# Designing a nanobody against a NUDIX hydrolase

The target is a NUDIX hydrolase from Roseobacteraceae: MRLVACPVALHPDGAPRRLAIATHPQIALVHAEIAPNARPENTAAQALYAIGGLETRAALLLGTSDDIVAGERWHFALCRTVPPVRAQWQNAGPDGTLQRFGWLALDDTLPDGLTAPHDRAIDWIRAAL

The starting nanobody, numbered sequentially along its chain, is: QVQLQESGGGLVQPGGSLRLSCAASGFTFSSYRMSWVRQAPGEGREWVSYITAIGGNAYYADSVKGRFTIARDNVKNTLYLLMDSLKSDDTAVYYCARVDAGRRSNKDPRAIGVWGQGTQVTVSS

Backbone model:
């Protein structure tokens, strides 16, 4: 069983509920494998910073799902980010990959460019929160 | 066998209150976001409210905000709708619904995977 952490970073302006997500080159959630003995919420916060360029004030484990990717357990952690936040930004990840980030409205129909398994993960997030 | 059974409807005067209940069985109730949807005579189904599974966060249509309260009891597998300050426009059949949204909006009635049989609410003097 592979263990995965997924940070859930919500826009501080709460209405509408919006989730930080990569938008280019592909629509994708930030996620990372959890190392042995690592806490899921710490892994999520670290991944959000390294991949997504957002600093976290506090992280709280929301729950887990085995239904995102076969053979994986996804751990969703609510990450409260440090303001100010921008509407869009770029970040170079640990491997040098450059991505653009923005905010996805959680309560609307998911965009066509959001494909499996990310659509399943987002549906979990919005069902939980 | 998945089942949703509503109760608590009835005839009430304008300004009155009702409490609807929905007993759920045949699935893990605490894992699903749940919704109330209503249908007035001669109209399509209108989303009223939904409540999330873990946090119990509640969302409302503008027409009912401040008057209606959705709640859930995950121990008793029961969904509630507390309706206050009822108006004639609230007259409808109210359905308990399990949301299987997938890619659809949480507020879209087409995101409903399982429907109850409905309970009639009539607001009349």
């Amino acid at each position: 069983m592979r263990l995965v952490a997924c940070p859930v970073a919500l826009h501080p302006d709460g209405a509408p509920r919006r989730l930080a997500i990569a938008t280019h080159p592909q629509i994708a959630l930030v996620h990372a494998e959890i190392a042995p003995n690592a806490r899921p919420e710490n892994t999520a916060a670290q991944a959000l910073y390294a991949i997504g360029g957002l600093e976290t004030r506090a992280a709280l484990l929301l729950g887990t799902s085995d239904d995102i990717v076969a053979g994986e357990r996804w751990h969703f952690a609510l990450c409260r980010t440090v303001p100010p936040v921008r509407a869009q930004w770029q970040n170079a990840g640990p491997d040098g990959t450059l991505q653009r980030f923005g905010w996805l409205a959680l309560d609307d129909t998911l965009p066509d460019g959001l494909t499996a398994p990310h659509d399943r993960a987002i549906d979990w997030i919005r069902a939980a929160l | 066998q998945v089942q949703l059974q509503e109760s608590g409807g009835g005839l009430v005067q304008p300004g009155g209150s009702l409490r609807l209940s929905c007993a759920a069985s045949g699935f893990t109730f605490s894992s699903y976001r749940m919704s109330w949807v209503r249908q007035a005579p001669g109209e399509g189904r209108e989303w009223v409210s939904y409540i999330t599974a873990i946090g119990g966060n509640a969302y409302y249509a503008d027409s009912v905000k401040g008057r209606f309260t959705i709640a859930r009891d995950n121990v008793k597998n029961t969904l509630y709708l507390l309706m206050d300050s009822l108006k004639s426009d609230d007259t409808a059949v109210y359905y308990c619904a399990r949301v299987d949204a997938g890619r659809r909006s949480n507020k879209d009635p087409r995101a409903i995977g399982v429907w109850g049989q409905g309970t009639q609410v009539t607001v009349s003097s």

All structures and outcomes here are computed rather than measured, so every statement about binding is a prediction.

## 1. What happens when the binder changes Tyr50 to Gly?

Computed binding goes down relative to the starting design. In CDR2, Tyr50 hydrogen-bonds to the target's Arg17 and Asp107. The variant cannot be placed reliably, but glycine has no side chain to reach either partner, which probably explains the loss.

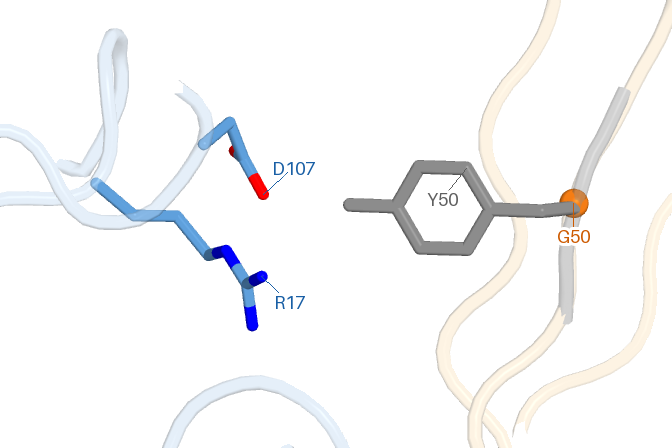
Tyr50 to Gly, overlaid on the earlier pose, with the old side chain gray, the new residue orange and target Arg17 and Asp107 blue. Here and below, any dashes link polar atoms that lie close in one sampled model; the description keeps to bonds found in a majority of the models.

## 2. How do Tyr50 to Asn, Arg104 to Asp and Asn106 to Gln fare together?

They are expected to reduce affinity. In the current lead, binder Tyr50 and Asn106 both hydrogen-bond to target Asp107, while the backbone of binder Arg104 bonds to target Arg126. The new contacts are uncertain. Asparagine may be too short to replace tyrosine, though any of the mutations could be responsible.

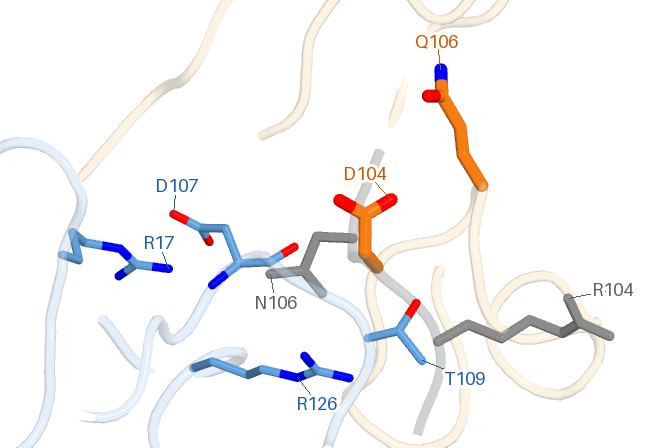
Arg104 to Asp and Asn106 to Gln, overlaid on the earlier pose, with target Arg17, Asp107, Thr109 and Arg126.

## 3. What does Asn106 to Met do alone?

This mutation is predicted to be damaging. Asn106, in CDR3, hydrogen-bonds to target Asp107 through both backbone and side chain. Methionine would plausibly give up the side-chain bond, but the model is too uncertain to show where it sits.

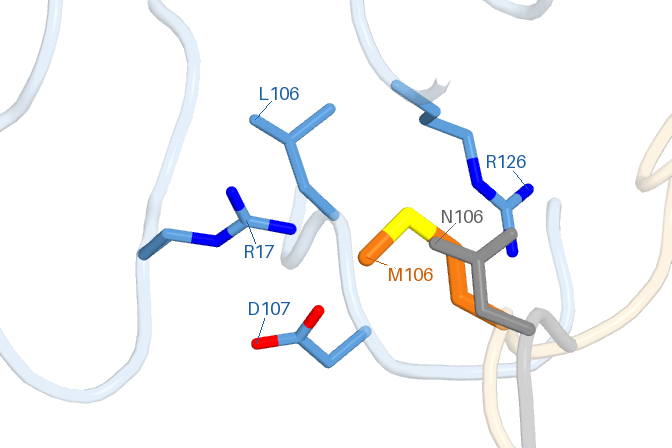
Asn106 to Met, with target Arg17, Leu106, Asp107 and Arg126.

## 4. What is the effect of Arg104 to Lys?

Computed binding is about the same, and the starting design remains the current lead. Both residues hydrogen-bond to target Arg126 through their backbone. That contact needs no particular side chain, which may explain why swapping one positive residue for another matters little.

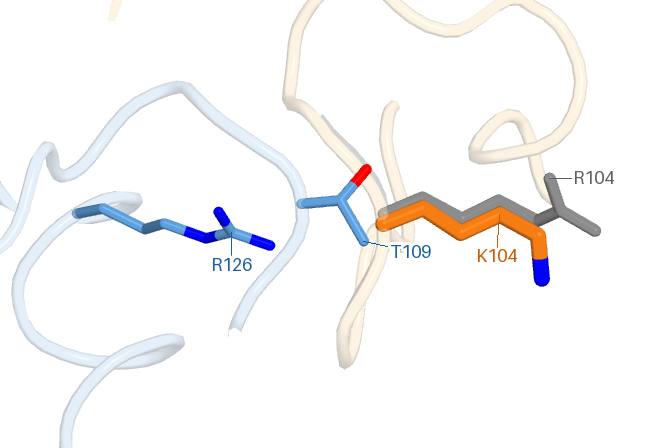
Arg104 to Lys, with target Thr109 and Arg126.

## 5. What follows from Thr52 to Phe, Ile54 to Gln, Gly102 to Met and Asn106 to Val?

Computed binding drops. In the current lead, Thr52 rests against target Leu129, and Ile54 against target Trp124 and Ala128. Binder Gly102 and Asn106 hydrogen-bond to target Arg126 and Asp107, respectively. No dependable arrangement emerges for the variant, so crowding at position 52 or 102 is only a possibility.

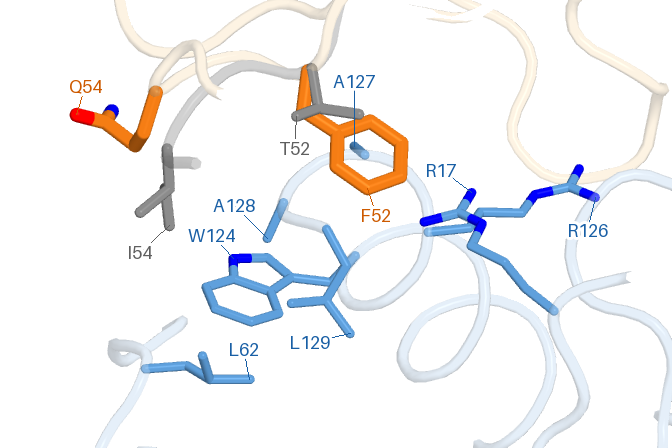
Thr52 to Phe and Ile54 to Gln, overlaid on the earlier pose, with target residues including Trp124, Ala128 and Leu129.

## 6. What about Arg33 to Trp, Tyr59 to Asp and Ala101 to Gln?

The combination is predicted to be damaging. It removes Arg33's salt bridge to target Asp123, along with the Tyr59 side chain that contacts target Arg17 and Leu129. Binder Ala101 only grazes target Asp123. With the new geometry unresolved, the loss cannot be assigned to one mutation.

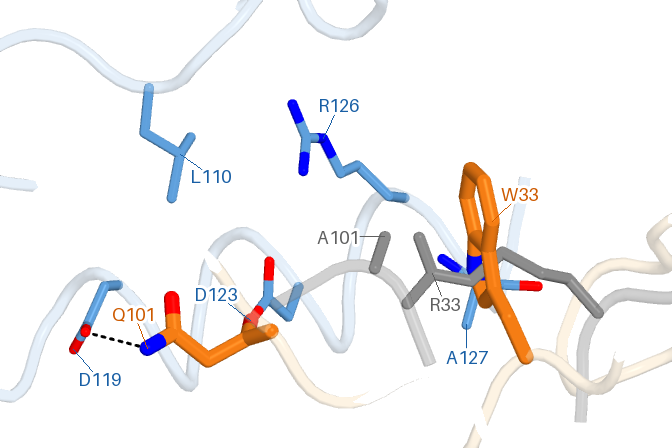
Arg33 to Trp and Ala101 to Gln, with target residues including Asp123, Arg126 and Ala127.

## 7. How does Arg33 to Leu fare?

Computed binding goes up, and this variant becomes the current lead. Arg33, in CDR1, forms a salt bridge with target Asp123 but also lies near the positive target Arg126. Leucine gives up both interactions and keeps the packing against target Ala127, suggesting that relief from repulsion outweighs the salt bridge.

Other contacts shift too. For example, binder Asn106 now leans on target Arg126, while binder Tyr59 loses its hydrogen bond to target Arg17.

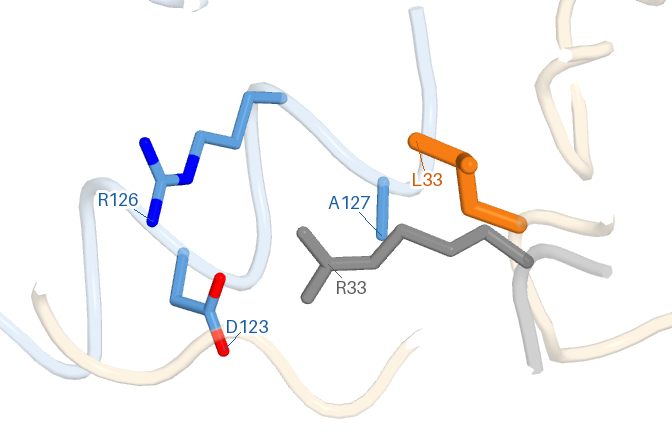
Arg33 to Leu, with target Asp123, Arg126 and Ala127.

## 8. What do Gly55 to Met, Ala101 to Gln and Asn106 to Leu do together?

They are expected to enhance affinity, and all are carried forward. Met55 keeps the backbone bond to target Ala128 and adds nonpolar contact with target Leu62 and Leu129. Gln101 lies against target Asp123 and hydrogen-bonds to Arg126, both of which alanine hardly reaches. Binder Leu106 retains the backbone bond to target Asp107 and contact with Arg126, and now also packs against Asp107.

Fuller surface contact is a likely reason, although the contributions cannot be separated.

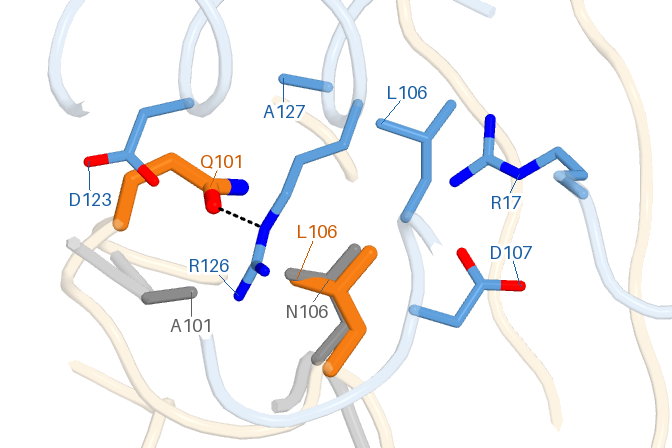
Asn106 to Leu and Ala101 to Gln, with target residues including Asp107, Asp123 and Arg126.

## 9. What comes of Met55 to Ile, Arg104 to Gln and Ser105 to His?

Computed binding goes down. Ile55 and Gln104 preserve their predecessors' contacts. His105 keeps those of serine while adding packing against target Asp107 and a hydrogen bond to Asp108, and binder Tyr50 gains a bond to target Arg17. These contacts do not explain the decline.

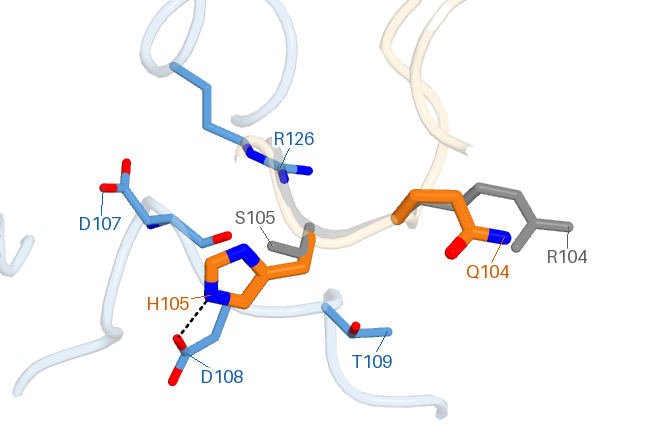
Ser105 to His and Arg104 to Gln, with target Asp107, Asp108, Thr109 and Arg126.

## 10. How do Thr52 to Gln, Ile54 to Glu and Ser105 to Arg fare?

This set is predicted to be severely damaging. In the current lead, Thr52 hydrogen-bonds to the backbone of target Ala128 and Leu129, Ile54 lies against target Trp124 and Ala128, and Ser105 engages target Asp107 through Thr109. The variant has no trustworthy placement. Longer polar or charged side chains may disturb these close fits.

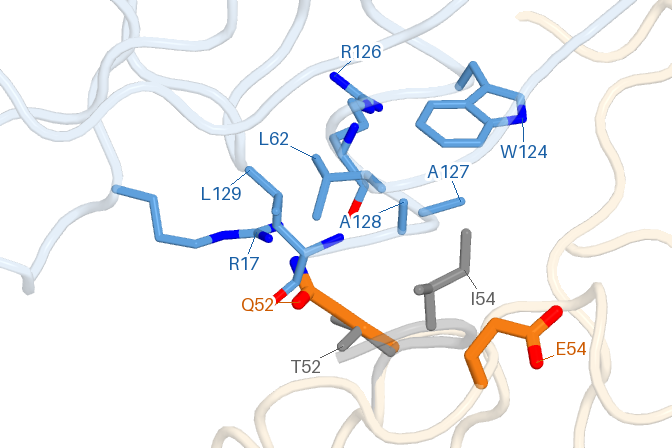
Thr52 to Gln and Ile54 to Glu, overlaid on the earlier pose, with target residues including Trp124, Ala128 and Leu129.

## 11. What happens with Thr52 to Glu, Asn57 to Phe and Gly102 to Ile?

Computed binding falls steeply. Binder Thr52 and Asn57 both hydrogen-bond to the backbone of target Leu129, while Gly102 brushes target Leu110, Asp123 and Arg126. Phenylalanine cannot supply asparagine's side-chain bond, and every replacement adds bulk. Either could matter, but the variant's contacts remain unknown.

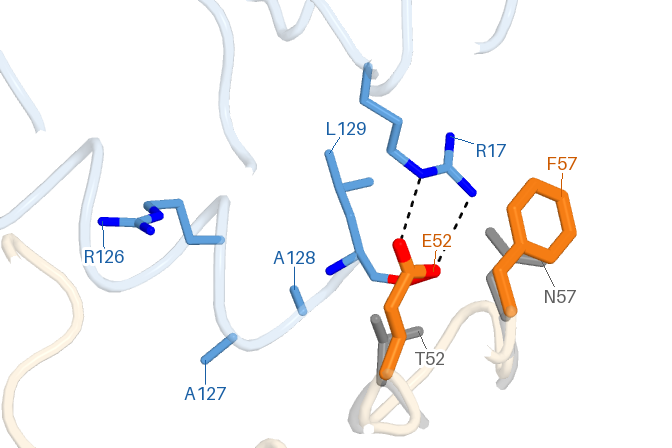
Thr52 to Glu and Asn57 to Phe, with target Arg17 and Arg126 through Leu129.

## 12. What does Gly102 to Leu do alone?

It is expected to reduce affinity greatly. Where glycine makes only glancing contact, leucine presses against target Asp123. A branched, nonpolar side chain probably suits this charged spot poorly, and it may also restrict the shape of CDR3.

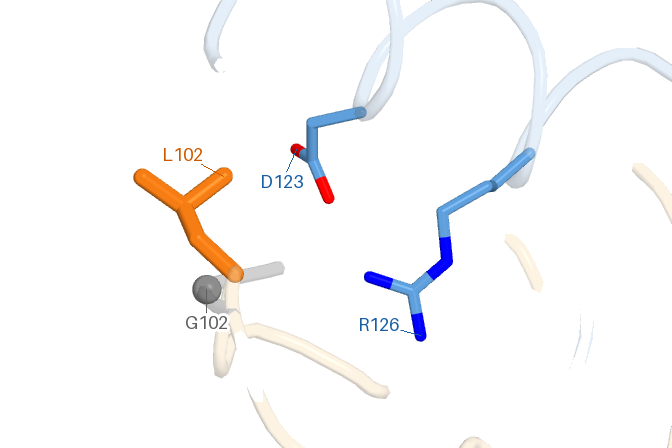
Gly102 to Leu, with target Asp123 and Arg126.

## 13. What is the effect of Ile54 to Arg?

The mutation is predicted to be tolerated, with no clear gain, so the current lead keeps isoleucine. Arginine preserves the packing against target Trp124 and Ala128 and the backbone bond to Ala128. Its hydrocarbon stem may stand in for isoleucine.

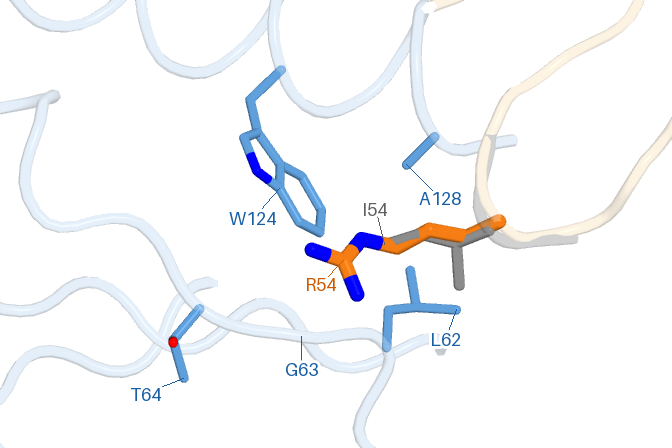
Ile54 to Arg, with target Leu62, Gly63, Thr64, Trp124 and Ala128.

## 14. What about Thr52 to Leu, Met55 to Tyr and Arg103 to Met?

Together they send computed binding sharply down. Binder Arg103 forms a salt bridge with target Asp119, bonds to the backbone of Leu110, Pro111 and Leu114, and packs against Leu110. Methionine lacks its charge and side-chain hydrogen-bond donors. The other mutations alter residues touching target Leu129, and without a reliable model of the complex, none can be singled out.

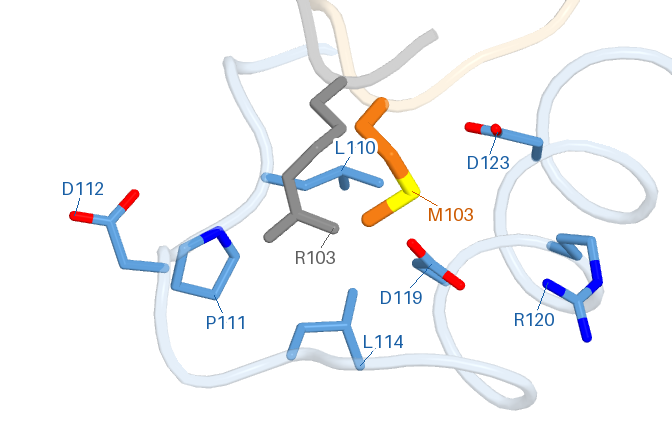
Arg103 to Met, overlaid on the earlier pose, with target residues including Leu110, Pro111, Leu114 and Asp119.

## 15. What follows from Ser31 to Asn, Asn57 to Ser, Tyr59 to Glu and Gln101 to Ser?

The combination is predicted to be advantageous and becomes the current lead. Ser101 hydrogen-bonds to both target Asp123 and Arg126, whereas glutamine bonds only to Arg126 and rests against Asp123. Ser57 keeps the bond to target Leu129's backbone. Glu59 gives up tyrosine's packing against target Arg17 and only skims Asp107, while position 31 has no lasting contact before or after.

Elsewhere, binder Tyr50 gains a bond to target Arg17, and binder Tyr50 and Lys107 settle against target Asp107. Better polar pairing may contribute, but the gain belongs to the whole set.

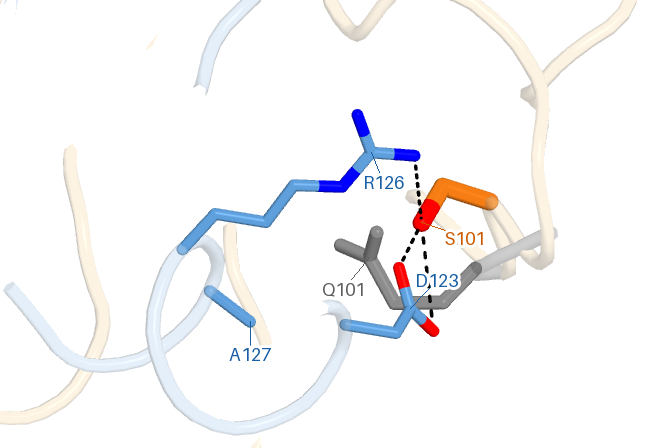
Gln101 to Ser, with target Asp123, Arg126 and Ala127.

## 16. What happens when the binder changes Leu106 to Asp?

A large reduction in affinity is expected. Leucine packs against target Asp107 and Arg126 and forms a backbone bond with Asp107. Although the variant's placement is uncertain, aspartate would probably lose packing and bring a negative charge next to target Asp107.

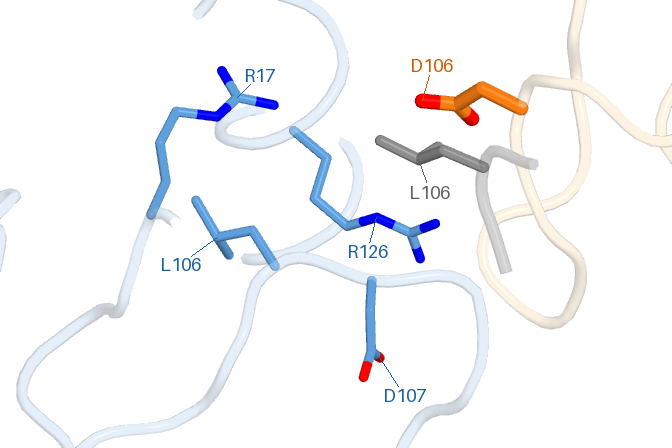
Binder Leu106 to Asp, with target Arg17, Leu106, Asp107 and Arg126.

## 17. How does Gly102 to Asn fare?

Computed binding holds roughly steady, and glycine stays. Glycine's backbone bonds to target Asp123 and Arg126 in the current lead. Asparagine keeps only the latter bond, and binder Ser101 loses its own bond to Arg126, at little apparent cost. The site may accept a polar side chain more readily than leucine, though the two are tested in different leads.

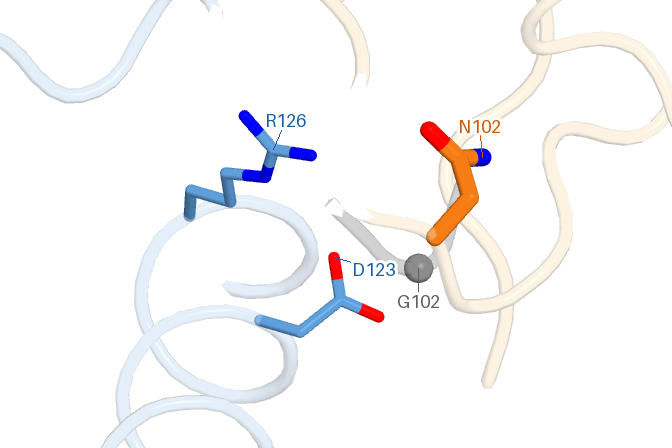
Gly102 to Asn, with target Asp123 and Arg126.

## 18. What do Leu33 to Ala, Ser101 to Glu and Leu106 to Tyr do together?

They are predicted to be highly damaging. In the current lead, Leu33 touches target Ala127, Ser101 bonds to target Asp123 and Arg126, and binder Leu106 fits against target Asp107 and Arg126. The new contacts cannot be determined. Lost packing at 33, charge repulsion at 101 and crowding at 106 are all plausible causes.

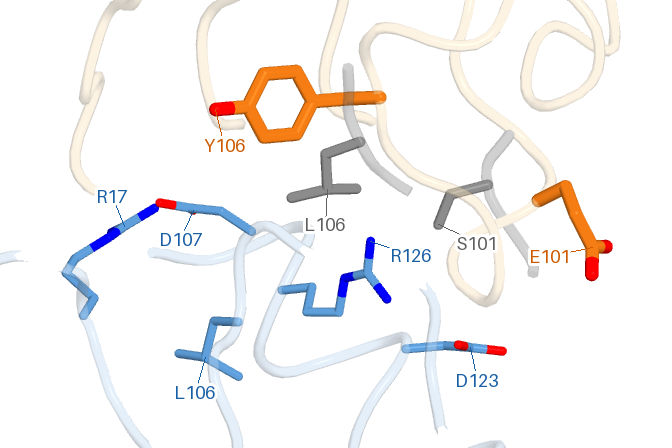
Binder Leu106 to Tyr and Ser101 to Glu, with target residues including Asp107, Asp123 and Arg126.

## The best design and what the target favors

Variant 15 is the best overall, with computed binding far above the start and a confidently modelled interface. It differs from the start at Asn31, Leu33, Met55, Ser57, Glu59, Ser101 and Leu106.

Its sequence is: QVQLQESGGGLVQPGGSLRLSCAASGFTFSNYLMSWVRQAPGEGREWVSYITAIMGSAEYADSVKGRFTIARDNVKNTLYLLMDSLKSDDTAVYYCARVDSGRRSLKDPRAIGVWGQGTQVTVSS

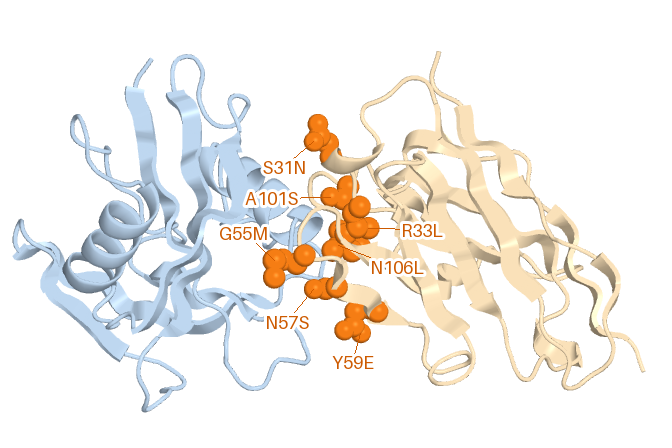
The final complex, with the target pale blue, the binder pale orange and side chains that differ from the start as orange spheres.

The predictions favor an interface carried by CDR2 and CDR3. In CDR2, they favor tyrosine at 50 to reach target Arg17 and Asp107, and small polar residues at 52 and 57 to bond with target Leu129's backbone. Position 54 accepts isoleucine or arginine against target Trp124, and methionine at 55 supplies packing against target Leu129. In CDR1, leucine is preferred to arginine at 33, near target Arg126.

In CDR3, the favored design has arginine at 103 to pair with target Asp119, serines at 101 and 105 for hydrogen bonding, and leucine at 106 for packing, although these choices are tested only in combinations. Positions 102 and 104 work through their backbones, accepting glycine or asparagine and arginine or lysine, respectively.

The predictions argue against glycine at 50, leucine at 102, and aspartate or methionine at 106. With less certainty, they also discourage larger residues at 52, a negative charge at 101 and the loss of arginine at 103.